The target was a bacterial response regulator transcription factor, possibly represented here by a single domain. The binding site comprised a largely hydrophobic helical surface with charged residues along its edge, together with a neighbouring loop.

Target sequence: MTRLLLLDDERVNGELLKLSLEMDGYTVTLCPGLSHARAAITADVSAFIIDHYLGQGETGLELLQEIRQGQTAAAPDSFVIVTSGDDRREEEALASGANMFLLKPFSPLKLSESIHQHLASSS

Starting nanobody (VHH) sequence: QVQLQESGGGLVQAGGSLRLSCAASGTLSSILAMGWYRQAPGKEREFVATIFSNGRILYADSVKGRFTISRDNAKNTVYLQMNSLKPEDTAVYYCAVIFLGRSPYGQFEYYWGQGTQVTVSS

Predicted complex (target, then binder):
């Protein structure tokens, strides 16, 4: 059972992504904000999909940095995809330790494939 | 091809109720969600309620407790029961059906109805 954590504050879009990933066989925990995500992280999360902009001055990079610094239950080298509608955020996301950046709009099928390819190659 | 037909709009006094219906026809396999959006004059279209194919339901905060979305899968019809209506609920209400995008450049494909007017008088 492959568990994913999805951090996305746009509720309908987040539920649609969760649904599409679950149709591909993943178990998805959808978190609308940082405090929900912090409470939901477990050691068995295989990959993170984190929206860069979360509103009110918060960014998903905060969670990424916490993961990389060992401040969560997740392995510090966990696979993290950062998503954004602003391509200028790619360099910042990768410099913060993201494994991959996806510019919105992106195909949910491409997202699922990218996760699958990573998990297959990391064994 | 998907075609959507909304009905049930109208004029109602504040505190009253209306029930909207949206019947979907055409190629309906792989529907991810059906729902309702609304657009008041001079405002952007906003989310109201969505029912997902896995049964999960979301409501906008402004309508929670007053509106109920439901779906009849046999008829491919979604309903919006609107109770305790307020003048600020006045808008054109649009049905939406949402599919997984097939283009590598598209995320989700939205199909929209023509809209039905809801007017709530004070």
């Amino acid at each position: 059972m492959t568990r994913l954590l999805l951090l996305d504050d746009e509720r309908v879009n987040g539920e649609l992504l969760k649904l599409s990933l679950e149709m591909d066989g993943y178990t998805v925990t959808l978190c609308p904000g940082l405090s929900h995500a912090r409470a939901a992280i477990t050691a068995d999360v295989s990959a993170f999909i984190i929206d860069h902009y979360l509103g009110q001055g918060e960014t998903g990079l905060e969670l990424l940095q916490e993961i990389r610094q060992g401040q969560t239950a997740a392995a510090p080298d966990s696979f993290v995809i950062v998503t954004s509608g602003d391509d200028r955020r790619e360099e910042e996301a990768l410099a913060s330790g993201a494994n991959m950046f996806l510019l919105k709009p992106f195909s949910p099928l491409k997202l699922s494939e990218s996760i699958h390819q990573h998990l297959a190659s990391s064994s | 091809q998907v075609q959507l037909q909304e009905s049930g709009g109208g004029l109602v006094q504040a505190g009253g109720s209306l029930r909207l219906s949206c019947a979907a026809s055409g190629t309906l396999s792989s529907i991810l969600a059906m729902g309702w959006y609304r657009q008041a004059p001079g405002k952007e279209r906003e989310f109201v309620a969505t029912i997902f194919s896995n049964g999960r339901i979301l409501y906008a905060d402004s309508v929670k407790g007053r509106f109920t979305i439901s779906r009849d899968n046999a008829k491919n019809t979604v309903y919006l029961q609107m109770n305790s209506l307020k003048p600020e609920d006045t808008a054109v209400y649009y049905c939406a059906v949402i599919f997984l995008g097939r283009s590598p450049y598209g995320q989700f494909e939205y199909y929209w109805g023509q809209g039905t007017q809801v007017t709530v008088s004070s």

All structures and binding effects described here came from computation rather than measurement. Residues were numbered sequentially along each chain, not by an antibody scheme.

In the starting model, the nanobody's CDR1 lay against target Leu16 and Leu19, CDR2 covered target Arg11 through Leu19, and CDR3 reached from target Leu16 to Pro108 and Leu109. Binder Arg56 and Asp61 formed salt bridges with target Glu15 and Arg11, respectively. Each candidate was made from, and compared with, the best design so far, termed the reference. All substitutions were in the binder.

Thr50Arg/Tyr59Trp, both in CDR2, gave a far poorer predicted binder than the starting design. Thr50 had grazed target Val12, and Tyr59 had made a hydrogen bond to target Arg11 through its backbone. The candidate could not be placed reliably on the target. A long, charged arginine may have been ill suited beside the valine, but the two effects could not be separated.

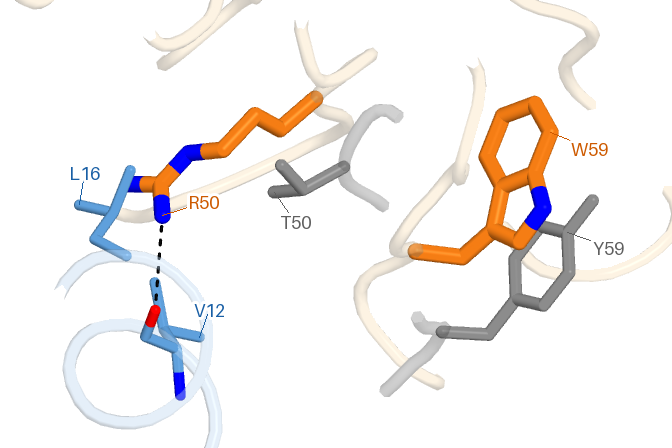
Thr50Arg/Tyr59Trp near target Val12 and Leu16, with old side chains in gray, new ones in orange and target residues in blue. These views use one predicted model apiece and draw its polar contacts as dashes; the text goes by what most predictions agree on, which may be fewer bonds.

Ser103Glu in CDR3 produced a better predicted binder and became the reference. The serine had only brushed target Ser107, and the glutamate made no persistent contact, although binder Gln107 now met target Phe106. Any benefit was presumably indirect, since the contacts at the substituted position did not explain it.

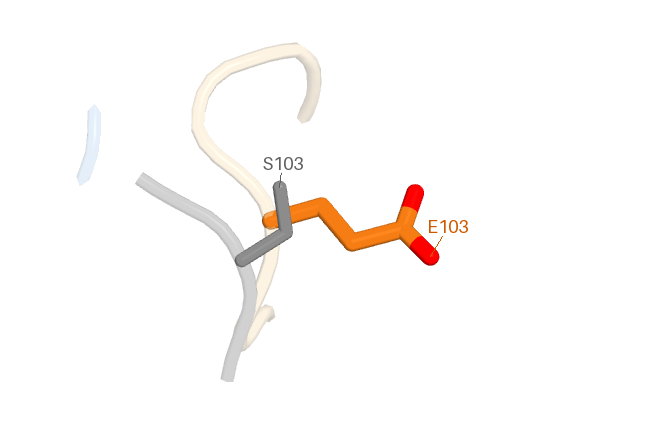
Ser103Glu, with no target residue near enough to be shown.

With Gly106Asn, also in CDR3, the candidate was a poorer predicted binder. The glycine had lain at the margin of target Pro105, and the asparagine made only glancing contact with that proline and target Ser107. The contacts revealed no clear cause, though the loop may have needed glycine's backbone freedom.

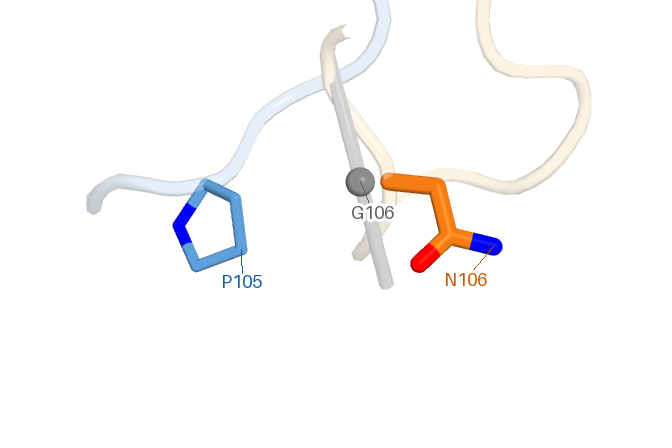
Gly106Asn beside target Pro105.

Phe108Leu in CDR3 resulted in a poorer predicted binder. The phenylalanine ring had spanned target Leu16, Leu17 and Pro108, whereas leucine no longer reached Leu17. Binder Gln107 also shifted from target Phe106 to Ser107. The smaller side chain probably left this hydrophobic hollow underfilled.

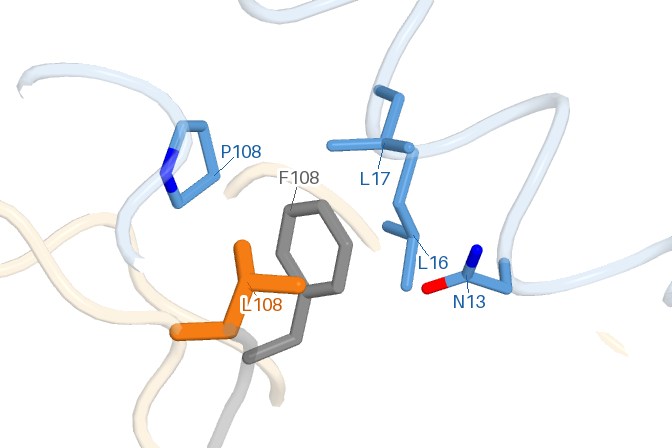
Phe108Leu among target Asn13, Leu16, Leu17 and Pro108.

Ile98Val, at the base of CDR3, left predicted binding essentially unchanged, and the reference was kept. Both side chains rested against target Leu16, suggesting that isoleucine's additional carbon contributed little.

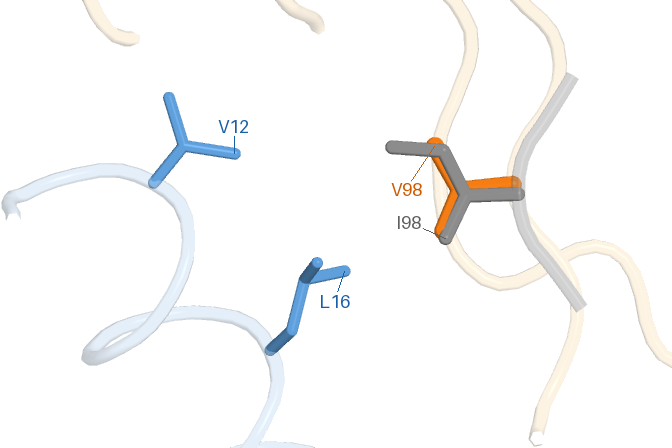
Ile98Val near target Val12 and Leu16.

A better predicted binder came from Leu32Met in CDR1, which was carried forward. Leucine had contacted target Leu16 and Leu19; methionine gave up Leu16, kept Leu19 and extended to Ser20 and Met23. Its longer, flexible, nonpolar chain appeared to suit this farther stretch of the helix. In CDR3, binder Tyr105 gained contact with target Ser107, while binder Gln107 lost target Phe106.

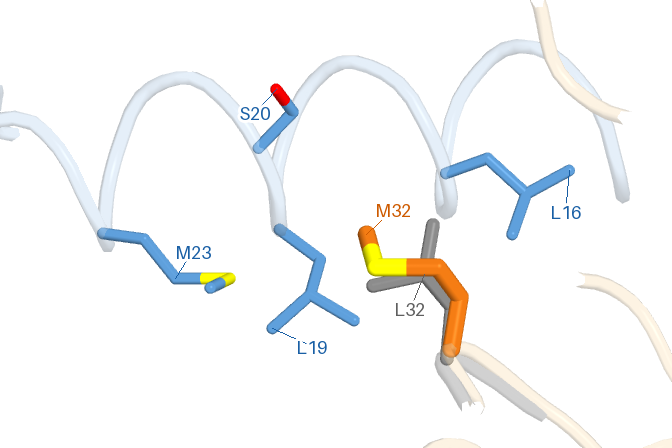
Leu32Met alongside target Leu16, Leu19, Ser20 and Met23.

The CDR2 pair Ser53Ile/Arg56Lys was neither a better nor a poorer predicted binder and was not retained. Isoleucine settled against target Leu19, which serine had scarcely reached, and lysine preserved the salt bridge to target Glu15. In CDR3, binder Gln107 gained contact and a backbone hydrogen bond with target Phe106. However, binder Tyr105 left target Ser107 and Lys110, and binder Gly106 lost its hydrogen bond to that serine. Gains and losses may have cancelled.

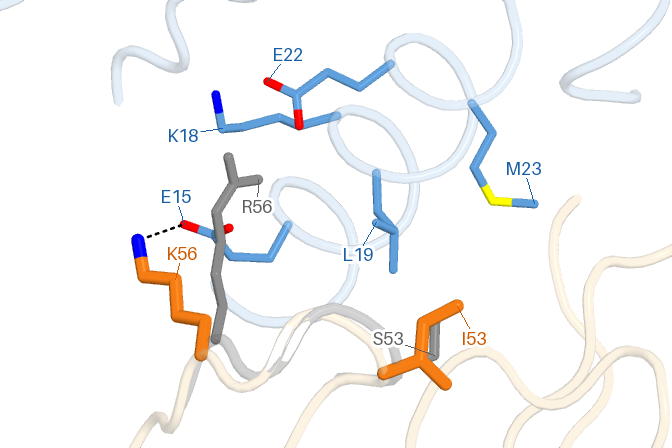
Ser53Ile/Arg56Lys with target Glu15, Lys18, Leu19, Glu22 and Met23.

Thr50Leu/Gly101Pro/Gln107Gly yielded a better predicted binder, and all three substitutions entered the reference. In CDR2, Leu50 turned a marginal contact with target Val12 into a firm one. In CDR3, Pro101 lay against target Pro108, where glycine had made no lasting contact, while Gly107 largely relinquished the glutamine's contact with target Pro105. Binder Gly106 now bonded to target Ser107 backbone to backbone, binder Phe52 reached target Leu19, and binder Tyr105 lost its close contacts. Added nonpolar contact and a reshaped loop were plausible causes, but no substitution could be credited individually.

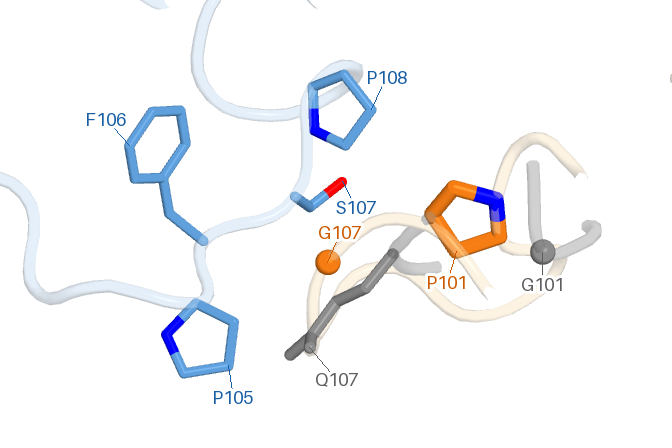
Gly101Pro and Gln107Gly facing target Pro105, Phe106, Ser107 and Pro108.

Leu50Ser/Leu58Trp/Pro104Met made the nanobody a poorer predicted binder. In CDR2, Ser50 lost target Val12, and Trp58 exchanged Val12 for Glu15 while remaining against Arg11. The bonds from binder Tyr59 and Asp61 to target Arg11 also disappeared. In CDR3, Met104 reached target Leu109, Lys110 and Glu113, where proline had only skimmed Ser107. These additions apparently did not offset the disruption around target Arg11 and Val12.

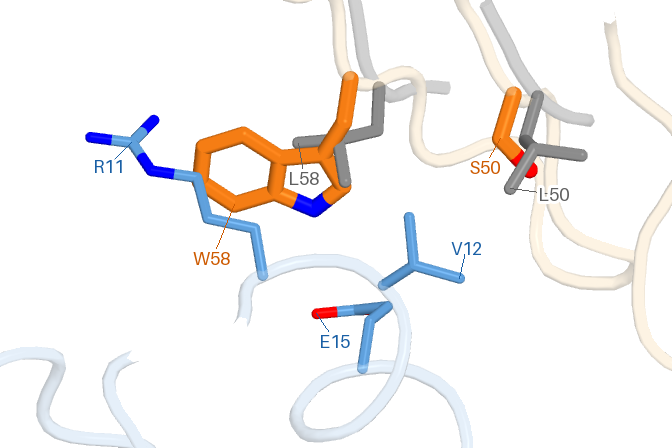
Leu50Ser and Leu58Trp around target Arg11, Val12 and Glu15.

Phe52Leu/Ser53His/Tyr105Met gave a comparable predicted binder, so the reference stood. In CDR2, Leu52 kept target Glu15 and Leu19 but not Leu16, and His53, like serine, hardly reached Leu19. In CDR3, Met105 lost the tyrosine's faint contact with target Ser107. Binder Leu58 also slipped from target Arg11. Taken together, these losses seemed to be tolerated.

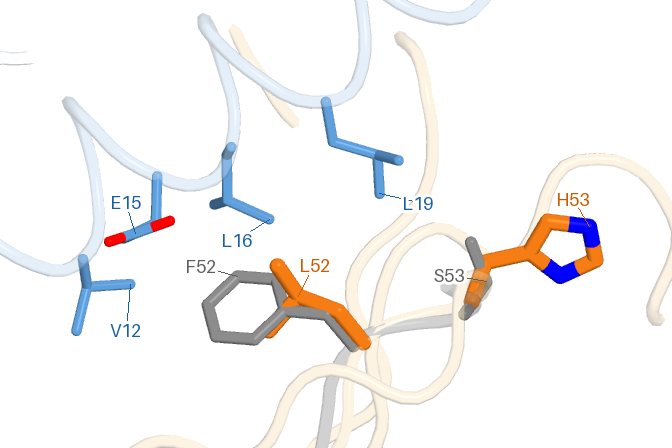
Phe52Leu and Ser53His near target Val12, Glu15, Leu16 and Leu19.

The candidate carrying Tyr59Ile/Ile98Thr/Phe108Gly was a much poorer predicted binder. Ile59 lacked the backbone hydrogen bond to target Arg11, while Thr98 still met target Leu16. Gly108 abandoned the ring's contacts with target Leu16, Leu17, Ser20 and Pro108, and binder Gly106 lost its bond to target Ser107. Removal of the ring was a likely contributor, given the Phe108Leu result, but was not isolated here.

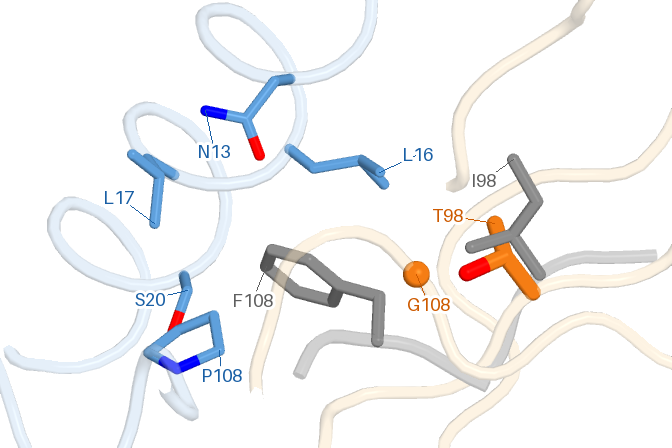
Ile98Thr and Phe108Gly with target Asn13, Leu16, Leu17, Ser20 and Pro108.

Leu58Phe in CDR2 led to a poorer predicted binder. Leucine had nestled against target Arg11 and Val12, whereas the ring contacted Glu15 instead. Binder Lys64 also came close to target Arg11, a potentially repulsive pairing. As with tryptophan, the bulkier side chain seemed unable to take leucine's place against the valine.

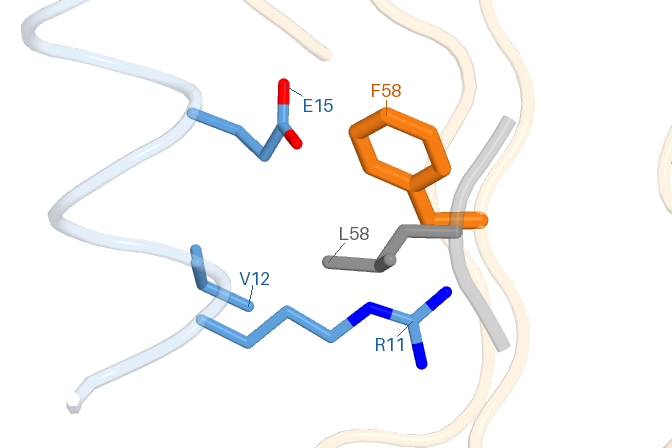
Leu58Phe beside target Arg11, Val12 and Glu15.

A markedly poorer predicted binder resulted from Met32Tyr/Arg56Asn/Phe108Tyr. Tyr32 kept methionine's contacts and added target Leu16. Asn56 replaced the salt bridge to target Glu15 with a hydrogen bond. Tyr108 formed hydrogen bonds to the backbone of target Leu16 and Leu17 but lost close nonpolar contact with Leu17 and Ser20. The missing charge, or a hydroxyl in a hydrophobic hollow, could have been responsible, though the effects were not separable.

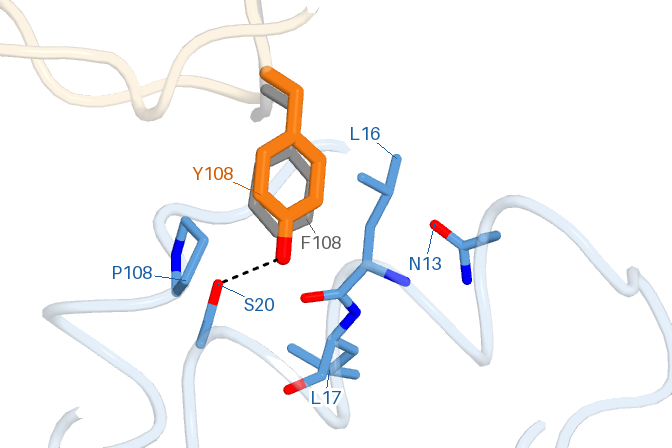
Phe108Tyr among target Asn13, Leu16, Leu17, Ser20 and Pro108.

Leu58Val gave a poorer predicted binder. The shorter side chain lost target Arg11 and Val12 and only grazed Glu15, while binder Phe52 shifted from target Leu19 to Val12. Together with the aromatic variants, this suggested that position 58 required leucine's size and shape, and not merely hydrophobicity.

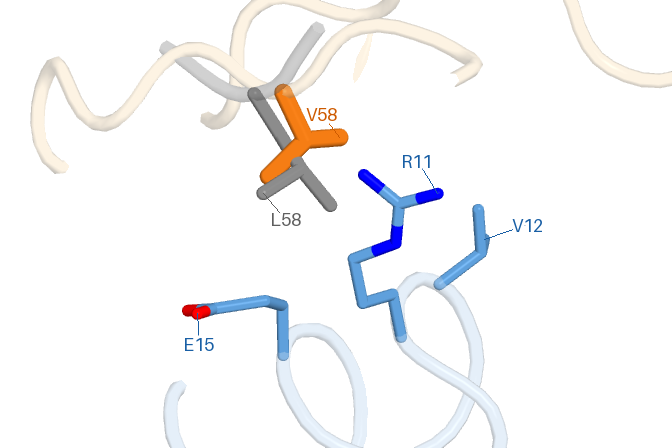
Leu58Val beside target Arg11, Val12 and Glu15.

Ile31Leu/Ser53Ile produced a better predicted binder and became the reference. CDR1 position 31 had no sustained target contact with either side chain, whereas Ile53 again lay against target Leu19, which serine had scarcely reached. That nonpolar contact was the visible gain. However, Ser53Ile had brought no net benefit alongside Arg56Lys in an earlier reference, so its own contribution remained uncertain.

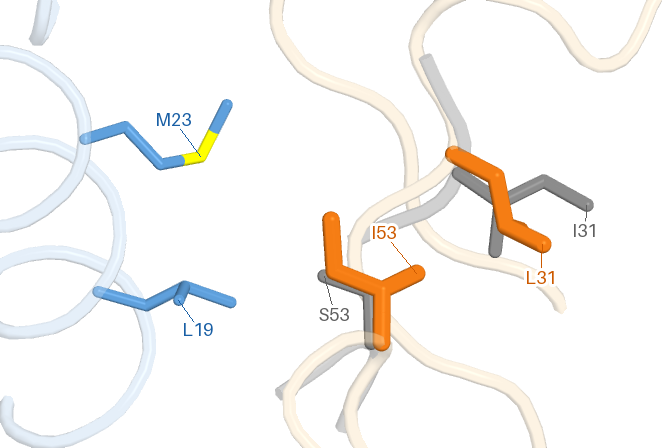
Ile31Leu/Ser53Ile near target Leu19 and Met23.

This candidate was the best overall and a far better predicted binder than the starting nanobody, with a confidently modelled interface. It carried Ile31Leu/Leu32Met/Thr50Leu/Ser53Ile/Gly101Pro/Ser103Glu/Gln107Gly.

Final sequence: QVQLQESGGGLVQAGGSLRLSCAASGTLSSLMAMGWYRQAPGKEREFVALIFINGRILYADSVKGRFTISRDNAKNTVYLQMNSLKPEDTAVYYCAVIFLPREPYGGFEYYWGQGTQVTVSS

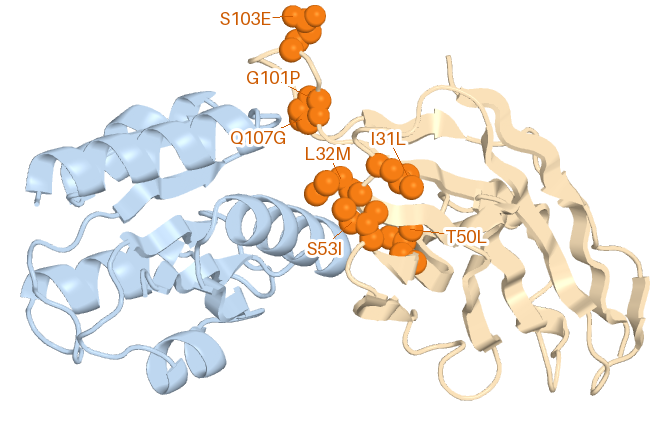
The whole final complex, with the target in pale blue, the binder in pale orange and side chains that differed from the start as orange spheres.

Overall, the predictions favored closely fitted nonpolar side chains along the target's helix. The clearest preferences were for binder Phe108 in the hollow between target Leu16, Leu17 and Pro108, binder Leu58 against target Arg11 and Val12, and binder Met32 along target Leu19, Ser20 and Met23. Binder Leu50, Ile53 and Pro101 added nonpolar contact with target Val12, Leu19 and Pro108, respectively, although they were supported only in combinations. At the polar edge, the favored designs kept a positive residue at binder position 56 opposite target Glu15, and binder Tyr59 and Asp61 at target Arg11. In CDR3, they had Gly106, whose backbone bonded to target Ser107, and the unexplained Glu103. Binder positions 52 and 98 appeared to tolerate somewhat smaller hydrophobic residues. The predictions disfavored shrinking Phe108, making Leu58 larger or smaller, and replacing Gly106 with asparagine. Less conclusively, they also disfavored arginine or serine at binder position 50, replacement of Tyr59, a hydroxyl on the ring at position 108, and loss of the charge at position 56.